The target is the addiction module toxin RelE from unclassified Xanthomonadales, and the binder is a nanobody.

Target sequence: MRRLNLSRSAEKSLRRVPQKPQKQLAEKLLQLSIDPRPADSIKLADSDYFRVRVADYRIVYAFSTTTVEVLLVDHRDQVYRRLPR
Starting nanobody, numbered sequentially along the chain shown: QVQLVESGGGSVQAGGSLRLSCVASGDNLDILGAGWFRQAPGKEREGVAALTSDGSIIYYADSVKGRFTVSLDNAKNTVYLQMNSLKPEDTALYYCAALIATPLPDGGRVIKDYWGQGTQVTVSA

In silico complex, binder last:
Amino acid sequence: MRRLNLSRSAEKSLRRVPQKPQKQLAEKLLQLSIDPRPADSIKLADSDYFRVRVADYRIVYAFSTTTVEVLLVDHRDQVYRRLPR
Amino acid sequence: QVQLVESGGGSVQAGGSLRLSCVASGDNLDILGAGWFRQAPGKEREGVAALTSDGSIIYYADSVKGRFTVSLDNAKNTVYLQMNSLKPEDTALYYCAALIATPLPDGGRVIKDYWGQGTQVTVSA
């Protein structure tokens, strides 16, 4: 089980998440501390970062033998409202 | 301000039992998940046990399965580690860690990981 280190940006993002998905995100973070490469993880191109999805959110992170470094927590629709078609 | 304080460490003979406690201090805390780590002299820190806030177990180290039980009392903001059938190789400094949500004055919540200072467990042959 690795230590979880949340960046300032990740902490701020989590703070704005409604309580139910916030709990789901926290549970996923704890699972990453045990296995940082779950089957649903994706390595981001040209980086040492990885991504997992939880509900409508994504967690971007890196890890070592001792830590999981949580860089970002983003909503899937993180920019303006969806444009109508 | 949130602090985690471990207690219950000490010296026991092999085959004995100890119960570690980890109390989170602060108002309106929401423990989202918690776990225990340990570090023996000359070894790397290792995870021991972890659970989510609903009491679901997410981890036990193979070396402690069947002997250790992790639990959470949300009413007391306390995480426990019941250690039975202790062995000399369980000798280590035991750390509590938790992911905790706290309310902010503006109605939001902050989520951070917190760590205790550790409590020593020594098991003699």
């Amino acid at each position: 089980m690795r230590r979880l280190n949340l960046s300032r940006s990740a902490e701020k993002s989590l703070r704005r998440v409604p309580q139910k998905p916030q709990k789901q995100l926290a549970e996923k973070l704890l699972q990453l501390s045990i296995d940082p490469r779950p089957a649903d993880s994706i390595k981001l191109a040209d980086s040492d970062y990885f991504r997992v999805r939880v509900a409508d959110y994504r967690i971007v992170y890196a890890f070592s033998t001792t830590t999981v470094e949580v860089l970002l927590v983003d909503h899937r629709d993180q920019v303006y409202r969806r444009l109508p078609r | 301000q949130v602090q985690l304080v471990e207690s219950g460490g000490g010296s026991v003979q092999a085959g004995g039992s100890l119960r570690l406690s980890c109390v989170a201090s602060g108002d309106n805390l929401d423990i989202l998940g918690a776990g225990w780590f340990r570090q023996a002299p000359g070894k790397e820190r290792e995870g021991v046990a972890a659970l989510t806030s609903d009491g679901s177990i997410i981890y036990y180290a193979d070396s402690v399965k069947g002997r250790f039980t992790v639990s959470l009392d949300n009413a007391k903001n306390t995480v426990y580690l019941q250690m039975n059938s202790l062995k000399p190789e369980d000798t280590a400094l035991y750390y509590c860690a938790a992911l905790i949500a706290t309310p902010l004055p503006d109605g939001g919540r902050v989520i951070k990981d917190y760590w205790g200072q550790g409590t020593q467990v020594t098991v003699s042959a």

The structures are computed models, and whether each change helped, hurt or made no difference was likewise decided by computation, not by measurement.

The first mutant carried Y59T, in the binder's second binding loop, CDR2. Predicted binding was essentially unchanged, and the incumbent kept its tyrosine. In the starting design, Y59 rested against the target's I34, an aliphatic side chain in a helix. The smaller T59 still reached I34, although the neighboring binder residue I58 lost its contact with the target's L30. Threonine is uncharged and has a methyl group to offer a nonpolar neighbor, which may be why so large a cut in size cost so little.

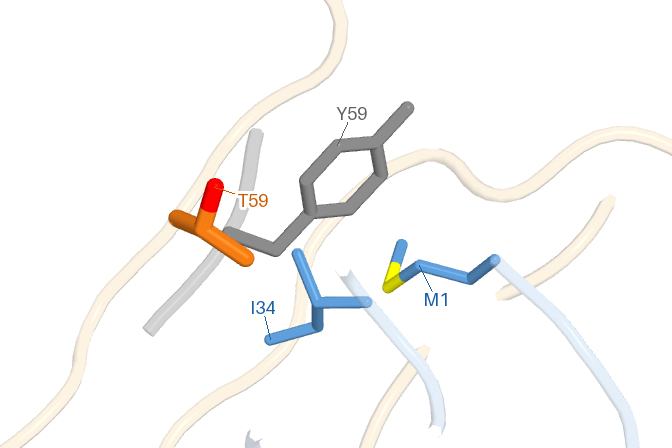
Y59T, with the old side chain in gray, the new one in orange and the target's M1 and I34 in blue. Only one of the repeated predictions is pictured each time, with dashes for its possible hydrogen bonds; only those that persist from model to model count as bonds in the text.

The same position was then given a lysine, Y59K. This mutant was inferior to the incumbent by the computed score, so Y59 stayed. The model did not settle on a trustworthy placement for K59, so no new contacts can be read from it. What can be said is that the tyrosine had been lying against I34, and that a positively charged side chain is a poor chemical match for that greasy surface. Charge is therefore a plausible cause, since the uncharged threonine had been tolerated here.

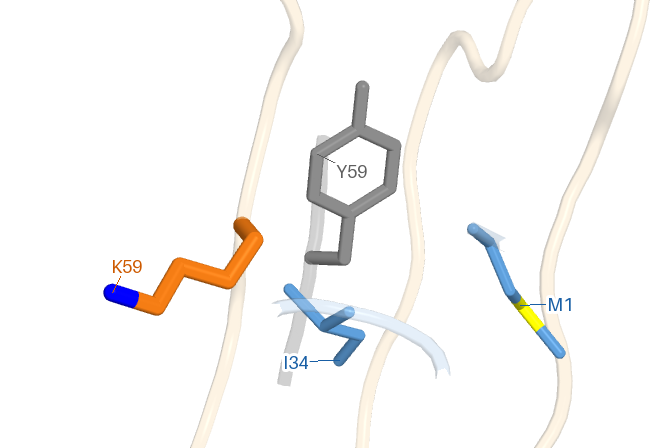
Y59K, shown with the target's M1 and I34.

Next came L99W, in CDR3, the long third loop. Computed binding went down, and the leucine was retained. L99 had been packed against the target's A26, a small residue on a helix. The tryptophan's modelled position was too uncertain to interpret contact by contact. Its bulk is the likeliest problem: an indole ring needs far more room than a leucine side chain, and this spot may not have it.

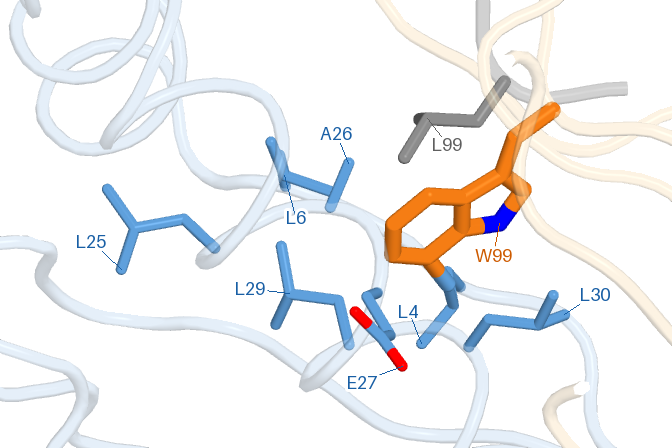
L99W, with the target's L4, L6, L25, A26, E27, L29 and L30 drawn around it.

I111V, also in CDR3, trimmed a side chain by a single carbon. The mutant was superior by the computed score and became the new incumbent, so V111 was carried forward. Both the old isoleucine and the new valine packed on the target's L14 and Q22, so the direct contacts were kept. Elsewhere, the binder's L32 now touched the target's K23, and its D106 formed a salt bridge with the target's R15. A slightly slimmer side chain may have let the loop settle a little better, though the model cannot prove that this is what brought the new contacts.

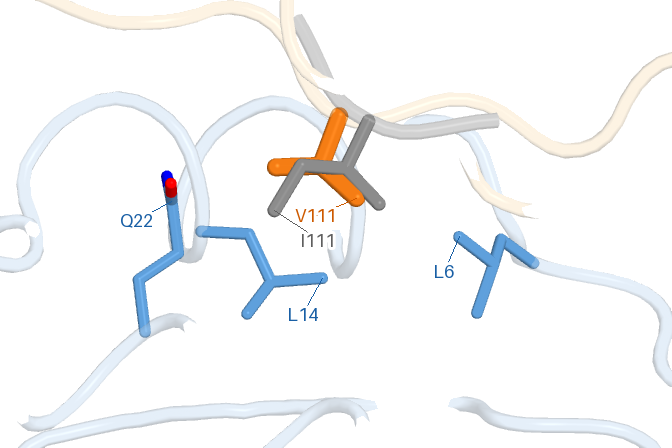
I111V, beside the target's L6, L14 and Q22.

With V111 in place, the following mutant tested A101V in the same loop. Predicted binding was greatly reduced, and the alanine remained. A101 had made only slight contact with the target's Q22, so there was little direct interaction to lose. The position of V101 could not be modelled with confidence. The replacement adds bulk, and a tight fit around this alanine is a reasonable guess at the cause.

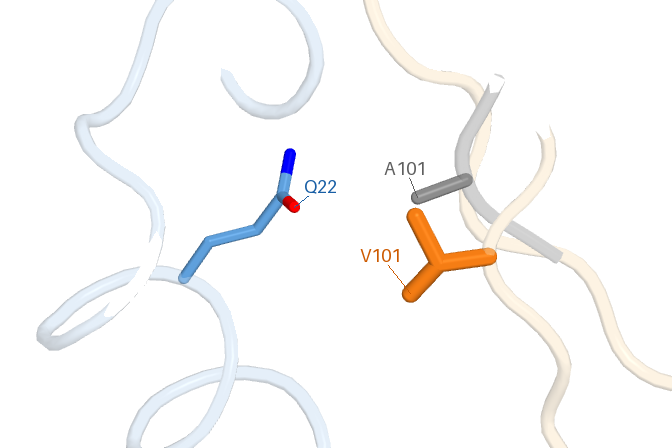
A101V, near the target's Q22.

V111F returned to the position that had just changed, this time with a large aromatic ring. The replacement is expected to reduce affinity, and V111 was kept. On paper F111 did more than the valine: it held on to the target's L14 and Q22 and added L29, while the binder's V110 came to rest on the target's E11. But the salt bridge between the binder's D106 and the target's R15 disappeared. Phenylalanine is much larger than valine, and making room for it may have cost more than the additional contact was worth.

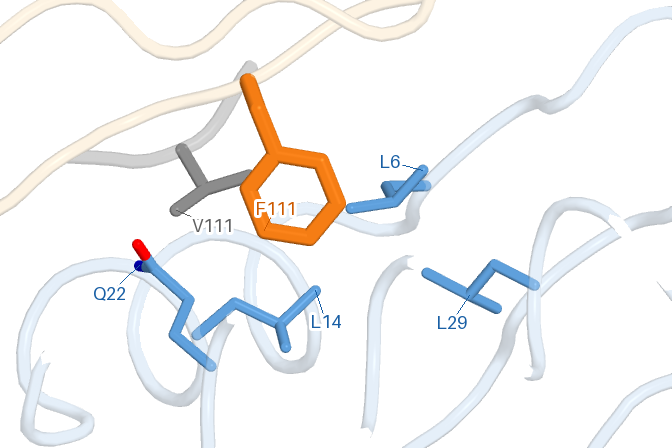
V111F, with the target's L6, L14, Q22 and L29.

In the next mutant, K112N shortened a CDR3 side chain and removed its positive charge. Computed binding fell, so K112 stayed in the incumbent. The lysine had been packed along the target's E11, which is negatively charged, whereas N112 made no lasting contact with the target. Two binder residues gained ground, L99 on the target's L29 and D113 on its L4, but the salt bridge from D106 to R15 was lost. Opposite charges attract, so giving up a lysine beside a glutamate is a likely part of the loss.

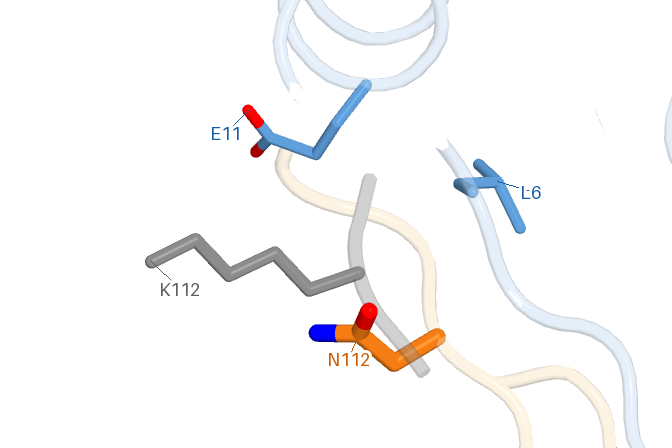
K112N, with the target's L6 and E11.

Attention then moved to CDR2 with I57K. By the score this mutant was inferior, and the isoleucine was retained. That is worth pausing over, because the contacts alone would suggest the opposite. I57 had no stable contact with the target, while K57 formed a salt bridge with the target's E27, and the binder's Y59 gained a contact with Q31. Nothing in the listed contacts explains the decline. It is a useful reminder that a new salt bridge in a model does not guarantee better predicted binding.

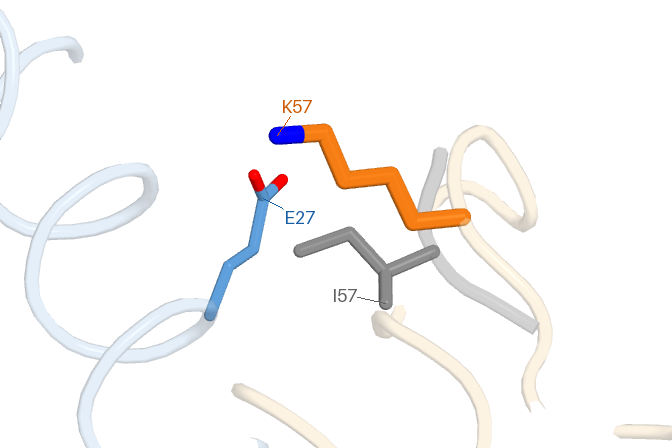
I57K, with the old binder laid onto the new pose and the target's E27 drawn.

R109L replaced a long, charged CDR3 side chain with an uncharged, greasy one. Predicted binding dropped steeply, and R109 remained. The arginine had been hydrogen-bonded to the target's Q19 and Q22 and had also packed against Q19. No reliable placement emerged for L109. Glutamines are polar and seek hydrogen-bonding partners, which leucine's side chain cannot provide, so the loss of those bonds is the probable reason.

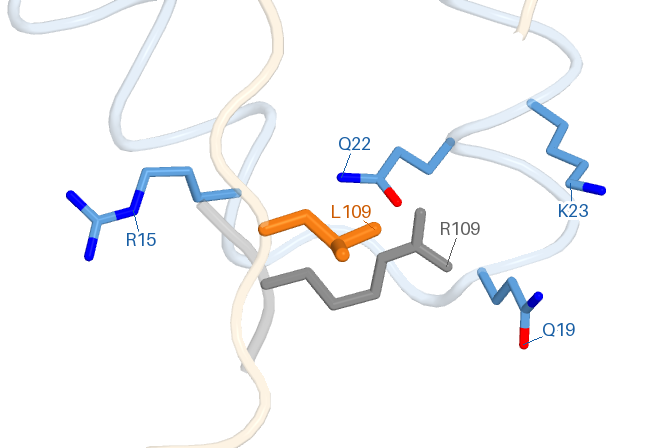
R109L, with the target's R15, Q19, Q22 and K23.

A101E revisited the CDR3 alanine, now with a longer, negatively charged side chain. The mutant was far inferior by the computed score, leaving A101 in place. As before, the alanine had only grazed the target's Q22, and the model gave no dependable position for its replacement. Valine and glutamate differ in charge and polarity but are both bigger than alanine, so size is the simplest explanation that covers both.

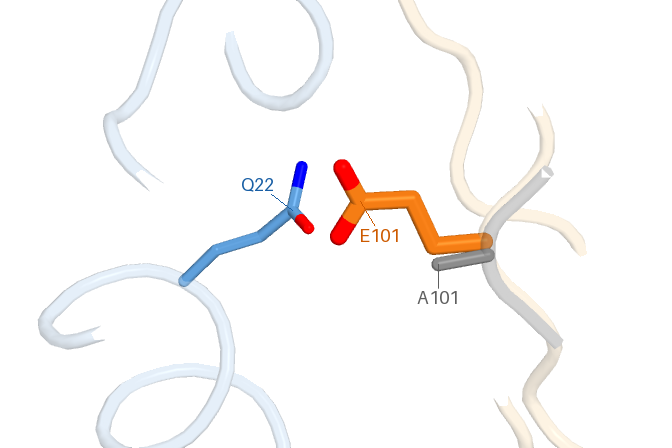
A101E, laid onto the earlier design's pose, with the target's Q22.

In CDR1, the first binding loop, G33R put a long, positively charged side chain where there had been none. It is expected to reduce affinity severely, and the glycine was kept. G33 had come only marginally close to the target's L30. R33 hydrogen-bonded through its side chain to the backbone of the target's R2 and packed on L4, but the binder as a whole sat differently on the target. The new residue thus had contacts of its own, yet so long and charged a group may not have been compatible with the original arrangement.

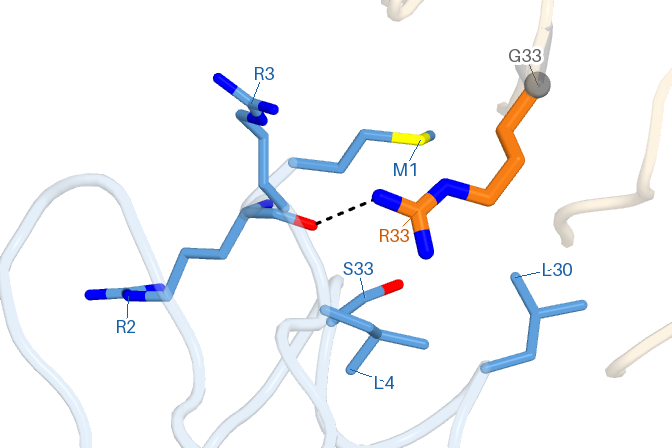
G33R, with the old binder laid onto the new pose and the target's M1, R2, R3, L4, L30 and S33 drawn.

L99T brought a smaller, more polar side chain to the CDR3 leucine. Computed binding went down sharply, and L99 stayed. In the incumbent, this leucine packed on four nonpolar target residues, L4, L6, A26 and L30. T99 retained only faint contact with L4 and A26. The binder's S53 gained a hydrogen bond to the target's K23, but L32 lost its contact with K23, and the D106 salt bridge to R15 went too. Threonine is probably too small and too polar to fill this greasy site.

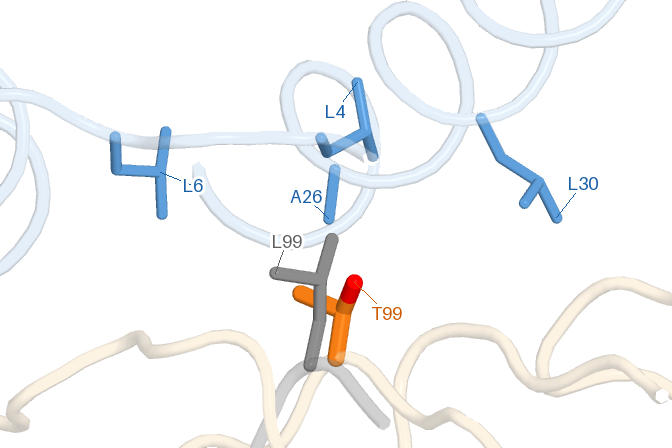
L99T, with the target's L4, L6, A26 and L30.

The mutant that followed, L104D, placed a negative charge in CDR3 opposite a positive one on the target. Predicted binding was about the same, so the incumbent kept its leucine. L104 had packed on the target's R15. D104 did so as well and added a salt bridge, and the binder's V110 also came to touch R15. Meanwhile, D106 lost its own salt bridge to that same arginine. One acidic partner seems to have stood in for another, which would fit the lack of net change.

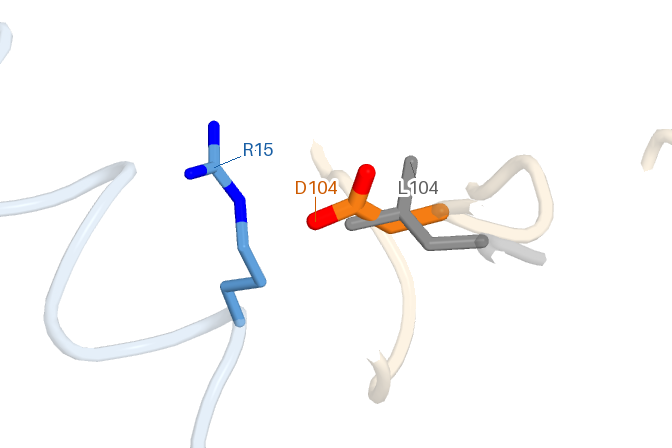
L104D, beside the target's R15.

G33H tried the CDR1 glycine again, with a moderately sized aromatic side chain. Computed binding went up, and H33 joined V111 in the new incumbent. Where the glycine had scarcely met L30, H33 packed on both A26 and L30 of the target. The binder's I57 also gained contacts with the target's E27 and L30, while L32 gave up K23. Histidine's ring is shorter than arginine's side chain and can lie against nonpolar neighbors, which may be why it suited a position where arginine did not.

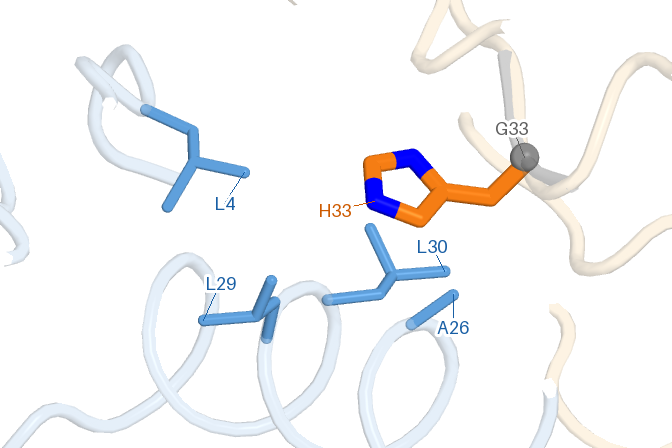
G33H, with the target's L4, A26, L29 and L30.

L99Y put another aromatic ring at the CDR3 leucine. This replacement was far worse by the computed score, and L99 was kept once more. The leucine had been packed on the target's L6 and A26. Y99 touched L4 and L6 but no longer A26. Two further binder contacts vanished: K112 against the target's E11, and the hydrogen bond from the side chain of D113 to the backbone of L6. Tyrosine is larger and carries a polar hydroxyl, so it probably suits this small nonpolar site less well than leucine.

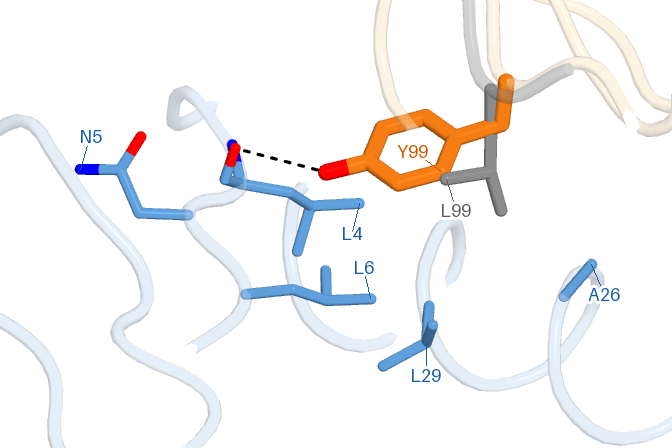
L99Y, with the target's L4, N5, L6, A26 and L29.

Y59D then tested a negative charge at the CDR2 tyrosine. Predicted binding was reduced, and Y59 remained. By this stage the tyrosine was packing on both M1 and I34 of the target; D59 held only I34. The hydrogen bond from the binder's D113 to the backbone of L6 was lost as well. A short, charged aspartate offers little to two nonpolar side chains, and it joins lysine as a charged replacement that scored poorly here.

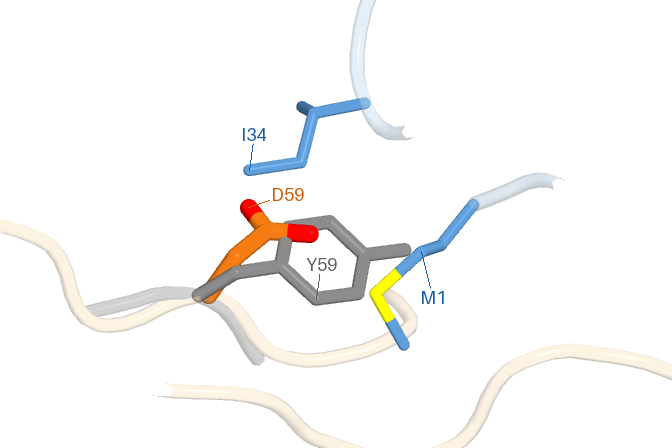
Y59D, with the target's M1 and I34.

D113Y, near the end of CDR3, exchanged an acidic side chain for an aromatic one. The mutant was superior by the computed score and became the incumbent, with Y113 joining V111 and H33. D113 had hydrogen-bonded to the backbone of the target's L6, but it also sat near the negatively charged E11. Y113 gave up that hydrogen bond and packed on L4 instead. Around it, H33 moved its contact from A26 to L29, and L99 let go of L6. Relief from the repulsion between like charges, together with a ring against a leucine, plausibly outweighed the lost bond.

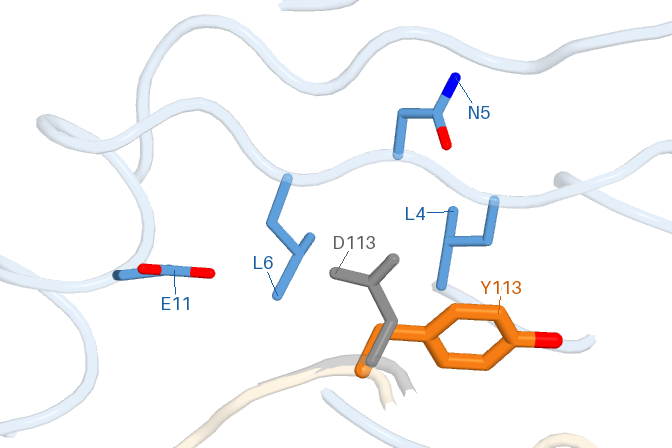
D113Y, with the target's L4, N5, L6 and E11.

I58M exchanged one nonpolar CDR2 side chain for another, longer and more flexible. It left predicted binding roughly where it was, and the isoleucine stayed. Neither I58 nor M58 had a stable contact with the target, so a flat result is what one might expect.

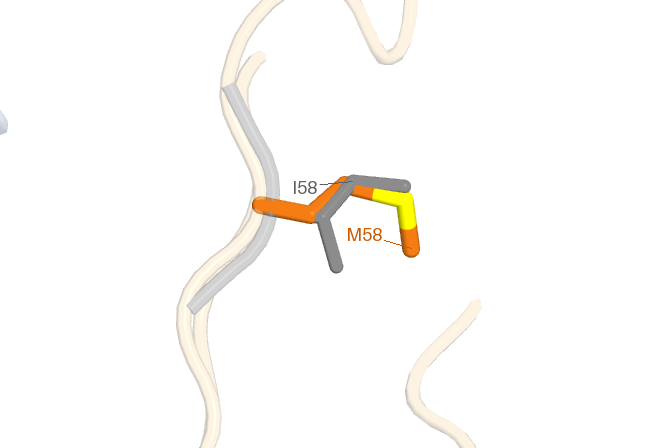
I58M, where no target residue is close enough to be drawn.

The best design overall is therefore the starting nanobody with I111V, G33H and D113Y, and its predicted binding is far better than that of the start.

Final design: QVQLVESGGGSVQAGGSLRLSCVASGDNLDILHAGWFRQAPGKEREGVAALTSDGSIIYYADSVKGRFTVSLDNAKNTVYLQMNSLKPEDTALYYCAALIATPLPDGGRVVKYYWGQGTQVTVSA

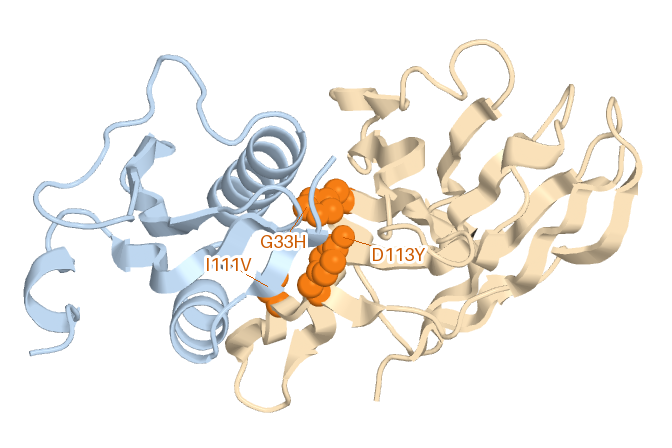
The whole final complex, with the target in pale blue, the binder in pale orange and the side chains that differ from the start as orange spheres.

What does this target want from a binder? The predictions favor a nonpolar center with polar and charged contacts around it. At the center, position 99 calls for leucine, which rests on A26 in the final model; tryptophan, threonine and tyrosine all scored worse, so both larger and smaller side chains are best avoided. Position 33 favors histidine, which packs on L29 and L30 and hydrogen-bonds to the backbone of A26, whereas arginine was strongly disfavored. Position 113 favors tyrosine against L4 over an aspartate near E11.

Position 111 wants a compact aliphatic side chain against L14 and Q22: valine outscored isoleucine, and phenylalanine fell behind despite touching more. Position 101 is best left as alanine, since both larger replacements fared very badly. At position 59, beside M1 and I34, an uncharged side chain is the safer choice: tyrosine and threonine scored alike, while lysine and aspartate did worse.

Around these, R109 should keep its hydrogen-bonding ability for Q22 and its contact with Q19, and K112 its positive charge beside E11, though each rests on a single replacement. The target's R15 welcomes an acidic partner, but adding a second at position 104 brought no predicted gain. Finally, extra contacts are not a goal in themselves: the phenylalanine at 111 and the lysine at 57 both gained them and still lost ground in the predictions.